# Tuning a minibinder against bacterial ThiS

ThiS is a small bacterial sulfur carrier protein involved in thiamine biosynthesis. The site in question spans several strands and their neighboring loops, where aromatic and aliphatic side chains lie beside a few polar ones.

Target sequence: MPTATIKLYSVLAQHLPPGAEKNTAPLQIDAATTVGGLIGSLNLPPQHCHLVLLNGVFVPPDARGSTPVRDGDALAIWPPVAGG

Starting minibinder, 63 residues: NAVEEIAELVFDLAMGDNSAEKKLKRAIRTSGVSKATLRMLIRAFMPGSKNAKILGRIYRSIQ

The predicted pose of the binder on its target:
Amino acid sequence: MPTATIKLYSVLAQHLPPGAEKNTAPLQIDAATTVGGLIGSLNLPPQHCHLVLLNGVFVPPDARGSTPVRDGDALAIWPPVAGG
Amino acid sequence: NAVEEIAELVFDLAMGDNSAEKKLKRAIRTSGVSKATLRMLIRAFMPGSKNAKILGRIYRSIQ
Repeated sequence: MPTATIKLYSVLAQHLPPGAEKNTAPLQIDAATTVGGLIGSLNLPPQHCHLVLLNGVFVPPDARGSTPVRDGDALAIWPPVAGG
Repeated sequence: NAVEEIAELVFDLAMGDNSAEKKLKRAIRTSGVSKATLRMLIRAFMPGSKNAKILGRIYRSIQ
């Protein structure tokens, strides 16, 4: 069963499925799954999906809809840091 | 993944966990991530953000 690891930080962590541990949860995927598709299906506010790393590689917003997520991949998402 | 760990530590430091600075320097040094990878991460942060400033400063300190 294809499975990716999703990591959601800060305010995004409220969107993790039950059973998540330390900002991390497994997620079932299929052959059509993309980064943008997961953001949508997890109901993540797009304005909070700022730093998106797929296996440590930044996925810019314009590539998210076309970037596949495959078995064993790790997808990590952080919101922007407000102010400074 | 070393890049994820680096990002986590930058966010920790930006949130006020000052113990994260030593860990961040060590993670960059021991992982061997390239200058290009660190610049990718700096650019992925919001320009002028606390995160971008922190990583930029730390990167210069360990060259």

The binder meets ThiS mainly through helices 1 and 3. Each step mutates the parent sequence, meaning the best binder so far, and is judged against it. All structures and binding effects here are computed, not measured in a laboratory.

## Step 1: E4Q and M15L

In binder helix 1, E4 forms a salt bridge with target K7 and rests on target A76, while M15 grazes target V81. The pair is predicted to be tolerated, and the parent sequence stays. Q4 hydrogen-bonds to target Y9, and L15 has no steady partner. Binder E8 takes over the salt bridge, which may offset the lost charge.

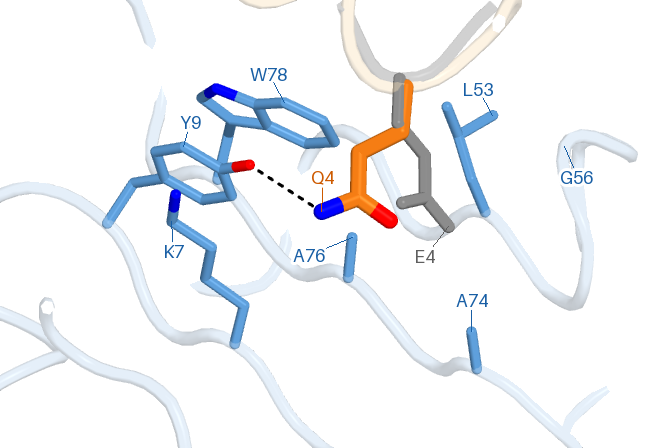
E4Q, with the old side chain gray, the new one orange and target residues, including K7, Y9 and A76, blue. Each close-up shows one of several predicted models, with close polar atoms joined by dashes; only those that persist from model to model count as bonds in the text.

## Step 2: N1S

The binder's first residue, N1, hydrogen-bonds to the backbone of target N55. With serine there, predicted binding is about the same, and the mutation is not kept. S1 only brushes target K7 and G56, so the hydrogen bond appears dispensable.

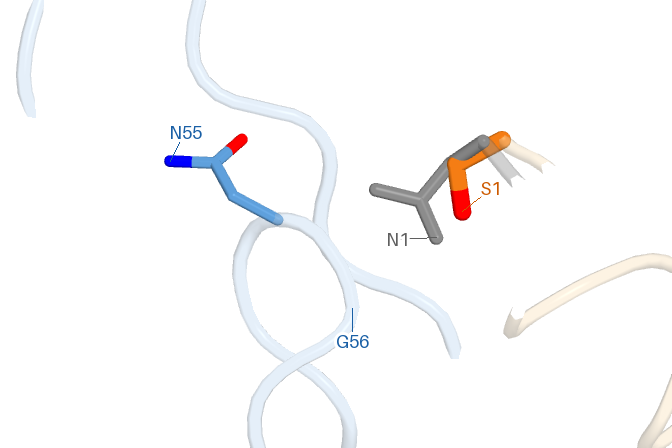
N1S beside target N55 and G56.

## Step 3: N1F and F11I

Binder N1 bonds to target N55, and F11 in helix 1 lies against target W78 and V81. Together, these mutations are predicted to impair binding. F1 finds no lasting contact, and although I11 keeps both partners, the binder shifts. A smaller, branched side chain may seat helix 1 differently, but either mutation could be responsible.

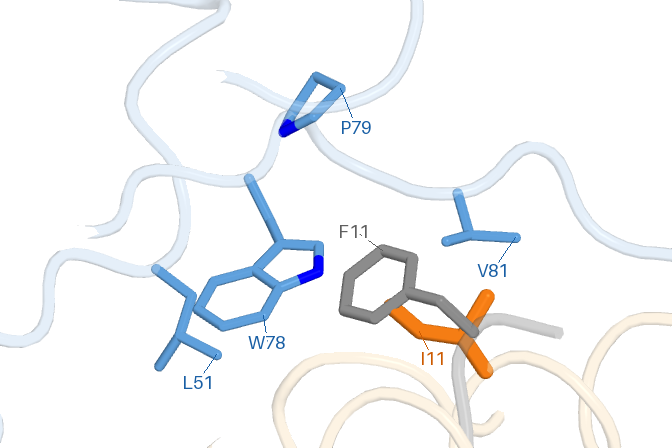
F11I near target W78, P79 and V81.

## Step 4: A7I

A7, in binder helix 1, sits against target W78. Predicted binding is weaker with isoleucine. No reliable bound structure emerges, but a plausible reading is that the space suits a methyl group and little more.

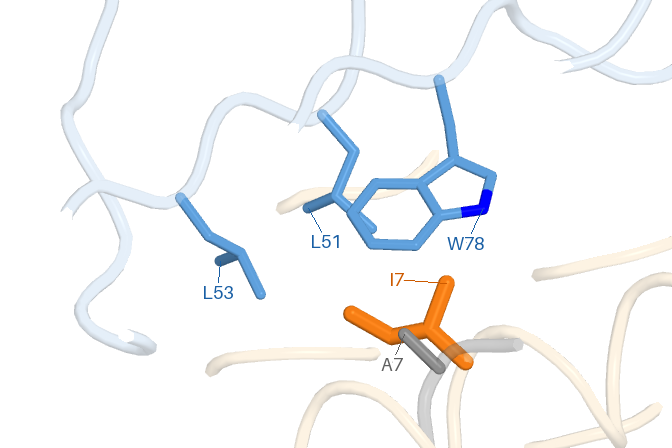
A7I with target L51, L53 and W78.

## Step 5: M15L and K50Q

Binder M15 and loop residue K50 lightly touch target V81 and G84, respectively. Predicted binding hardly changes, so the parent sequence stands. Neither replacement makes a steady contact, suggesting that those glancing touches add little.

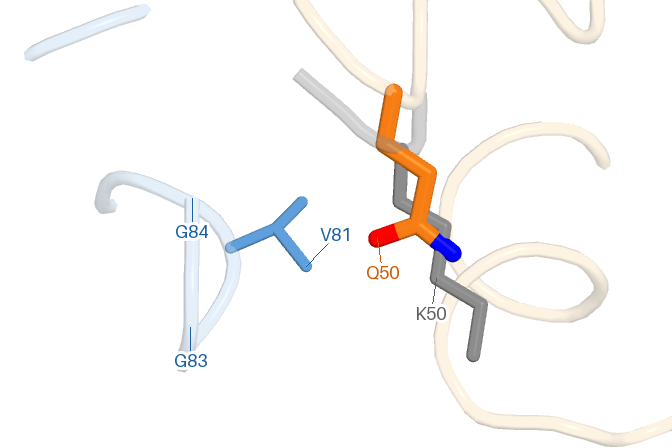
K50Q near target V81, G83 and G84.

## Step 6: F11S, M40K and M46L

Binder F11 covers target W78 and V81, M40 in helix 3 meets target V57 and F58, and loop residue M46 leans on target H50 and bonds to it through the binder backbone. The combination is predicted to be damaging. The binder cannot be placed with confidence. Losing an aromatic ring and putting a charge beside hydrophobic residues could both hurt, though their effects are not separated.

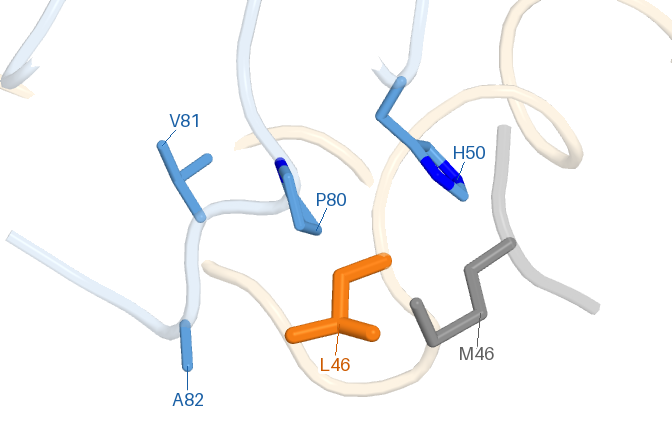
M46L beside target H50, P80 and V81.

## Step 7: R26K

R26, in binder helix 2, has no regular contact with ThiS. Lysine is predicted to be neutral and is not adopted. It also stays clear of the target and preserves the charge, which probably explains the result.

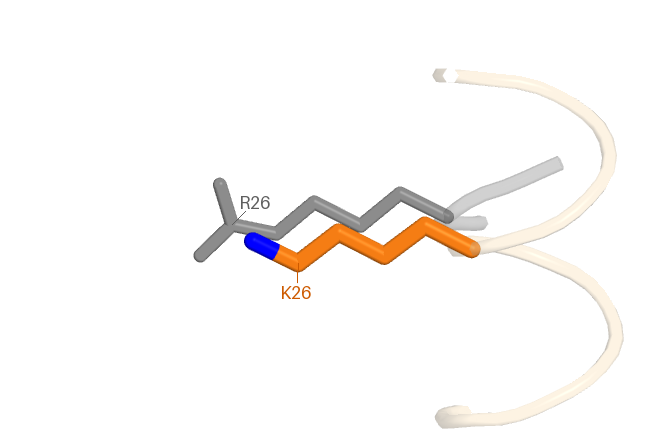
R26K, with no target residue close enough to show.

## Step 8: K50G

Binder K50 skims target G84 from its loop. With glycine, predicted binding is much stronger, and K50G enters the parent sequence.

G50 makes no steady contact itself. Elsewhere, binder F11 gains target S10 and P79, and binder F45 gains target H50, while binder A44, M46 and N51 give up some packing. Glycine permits unusual backbone angles, so it may help this particular sequence settle differently against ThiS.

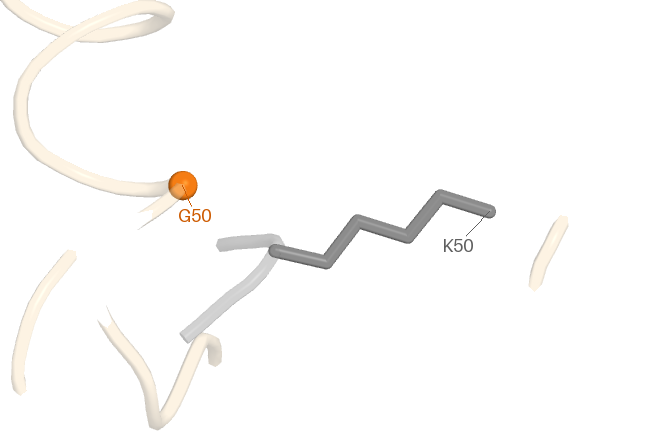
K50G, with the old binder laid onto the new pose and no target residue close enough to show.

## Step 9: A7I, M40F and F45Y

Binder A7 touches target W78. In helix 3, M40 now only grazes target L51 and F58, and F45 nestles among target H50, L51, W78 and V81. Enlarging all three is predicted to diminish binding.

I7 adds target L51 and L53, F40 presses on target L51 and F58, and Y45 leaves target W78 and hydrogen-bonds to the backbone of target P79. Meanwhile, binder N1, V3 and E4 lose some earlier contacts. The added bulk may displace the start of helix 1.

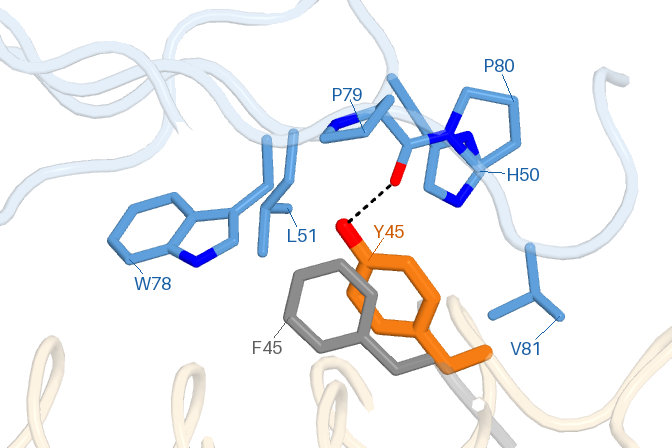
F45Y among target H50, W78, P79 and V81.

## Step 10: N1S, I42V and A44K

Binder N1 bonds to target N55. In helix 3, I42 has no steady target partner, and A44 uses only its backbone to hydrogen-bond to target H50. This set is predicted to improve binding, and all three join the parent sequence.

K44 keeps that bond, adds one to the backbone of target H50, and lies along target H50 and F58. Its long hydrocarbon stem is a likely contributor, since V42 stays off the target and N1S alone is neutral in step 2, but A44K is not tested separately.

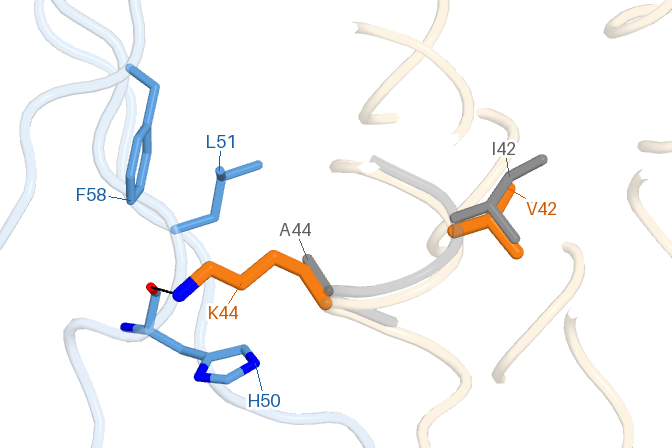
A44K and I42V, with target H50, L51 and F58.

## Step 11: G50K

Binder G50, which has no steady contact, returns to lysine. The reversal is predicted to be tolerated, and the parent sequence keeps glycine. K50 also stays off the target. The contacts do not explain the contrast with step 8; glycine's benefit may depend on the surrounding sequence.

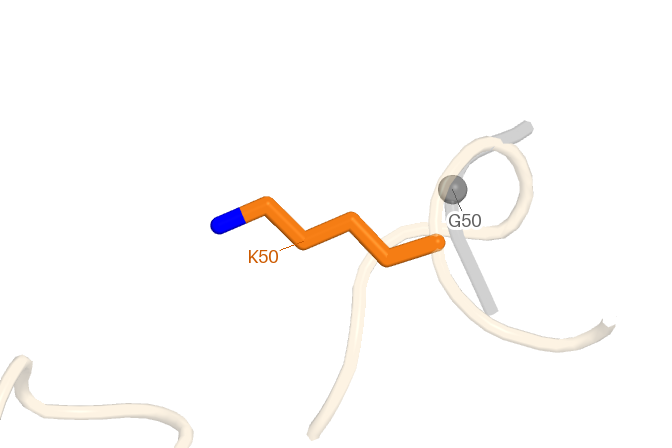
G50K, with no target residue near enough to draw.

## Step 12: F45T and P47S

Binder F45 contacts target H50, L51, W78 and V81, while P47 in the following loop has no steady partner. Predicted binding is essentially unchanged, and neither mutation is kept. T45 and S47 merely brush target V81, and binder K44 loses its bond to the target H50 backbone. The contacts leave it unclear why these losses cost so little.

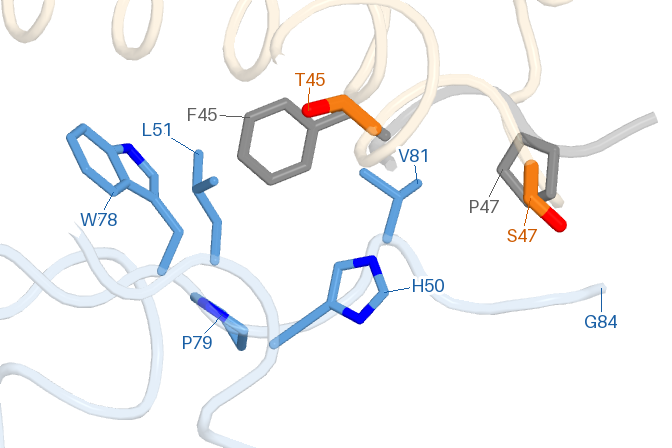
F45T and P47S near target H50, L51, W78 and V81.

## Step 13: S1P, V3F and A14E

Binder S1 grazes target G56, while in helix 1, V3 rests on that same glycine and A14 on target V81. Predicted binding is far weaker, and no dependable complex emerges. Phenylalanine may crowd the target backbone, or glutamate may sit poorly beside a hydrophobic valine; proline could also contribute.

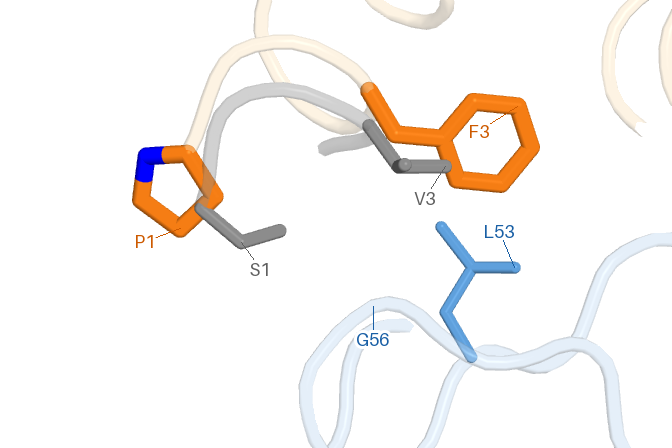
V3F and S1P beside target L53 and G56.

## Step 14: F11I

Binder F11 now spans target S10, W78, P79 and V81. Isoleucine alone is predicted to impair binding severely. I11 reaches only target W78 and V81, and binder E8 switches its hydrogen bond from target Y9 to W78. The broad, flat ring probably covers a surface that a shorter, branched side chain cannot.

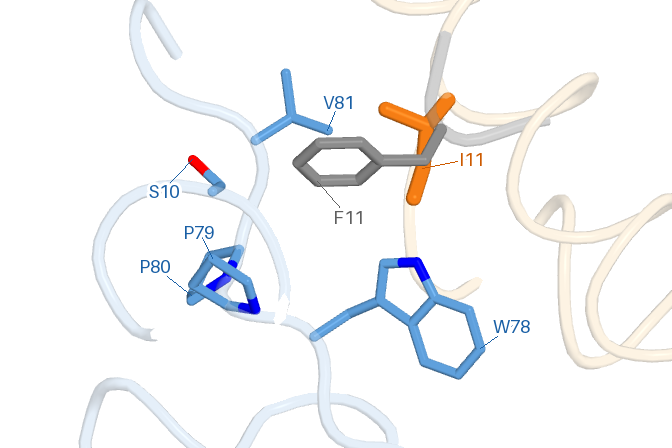
F11I with target S10, W78, P79 and V81.

## Step 15: A7I

Binder A7 still sits against target W78. In this parent sequence, isoleucine is predicted to be highly damaging, and the binder has no reliable placement. Crowding would fit this result as well as steps 4 and 9.

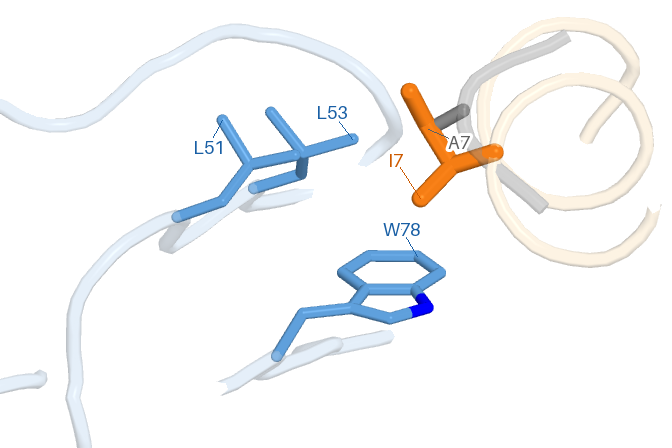
A7I beside target L51, L53 and W78.

## Step 16: E8D, K44E and F45V

Binder E8, in helix 1, touches and hydrogen-bonds to target Y9. Binder K44 engages target H50 and F58, and F45 meets target H50, L51, W78 and V81. The trio is predicted to diminish binding.

The shorter D8 scarcely reaches target Y9. E44 still bonds to target H50 and touches target L51 and F58, while V45 keeps only target V81, adding a bond between their backbones. Lost reach at position 8 may matter, but so may the charge reversal or the smaller residue 45.

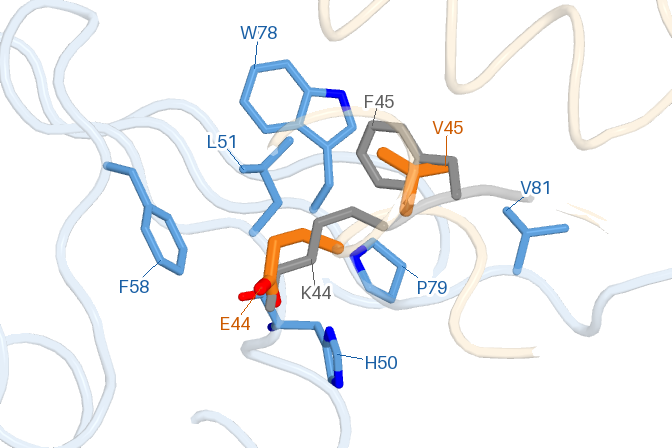
K44E and F45V with target H50, L51, F58 and V81.

## Step 17: L38K and K44M

In binder helix 3, L38 makes no steady target contact, while K44 bonds to target H50 and lies against it and target F58. The pair is predicted to boost binding greatly, and both are kept.

K38 stays off the target. M44 retains the hydrogen bond from its own backbone and fits against target H50, L51 and F58. In helix 1, V3 gains target L53, and E8 replaces E4 in the salt bridge with target K7. Flexible, uncharged methionine plausibly suits its largely hydrophobic patch, although K38 may help indirectly.

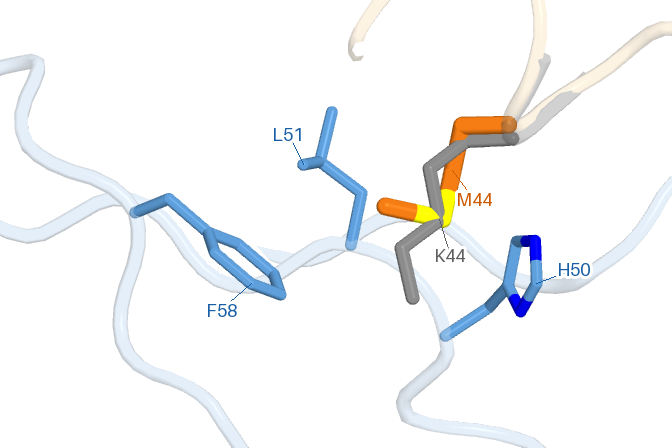
K44M against target H50, L51 and F58.

## The final design

The best design comes from step 17 and carries N1S, L38K, I42V, A44M and K50G relative to the start. Its predicted binding is much stronger, and its interface is modelled with confidence.

Final sequence: SAVEEIAELVFDLAMGDNSAEKKLKRAIRTSGVSKATKRMLVRMFMPGSGNAKILGRIYRSIQ

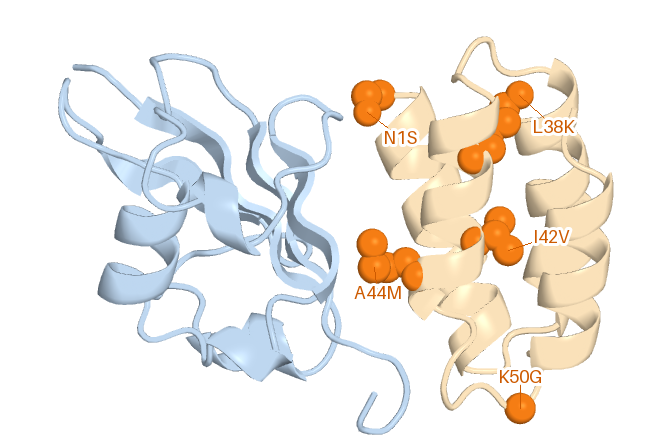
The final complex, with ThiS pale blue, the binder pale orange and side chains that differ from the start as orange spheres.

## What ThiS wants from a binder

On helix 1, the predictions favor a small residue and an aromatic one flanking target W78: alanine at 7 and phenylalanine at 11. Isoleucine is predicted to be damaging at either. Binder V3 covers target L53 and G56, and E8 has the length and charge to reach target Y9 and K7. Bulk at 3, a shorter acid at 8 and charge at 14 or 40 look risky, though each is seen only in combination.

On helix 3, the predictions favor a long, uncharged side chain at 44 over target H50, L51 and F58, again judging from combined mutations. Binder M40, L41 and F45 extend that hydrophobic face, although F45 appears replaceable by threonine alongside P47S. In the next loop, glycine at 50 is strongly favored in one background and about equal to lysine in another, so its value is worth rechecking as the sequence changes.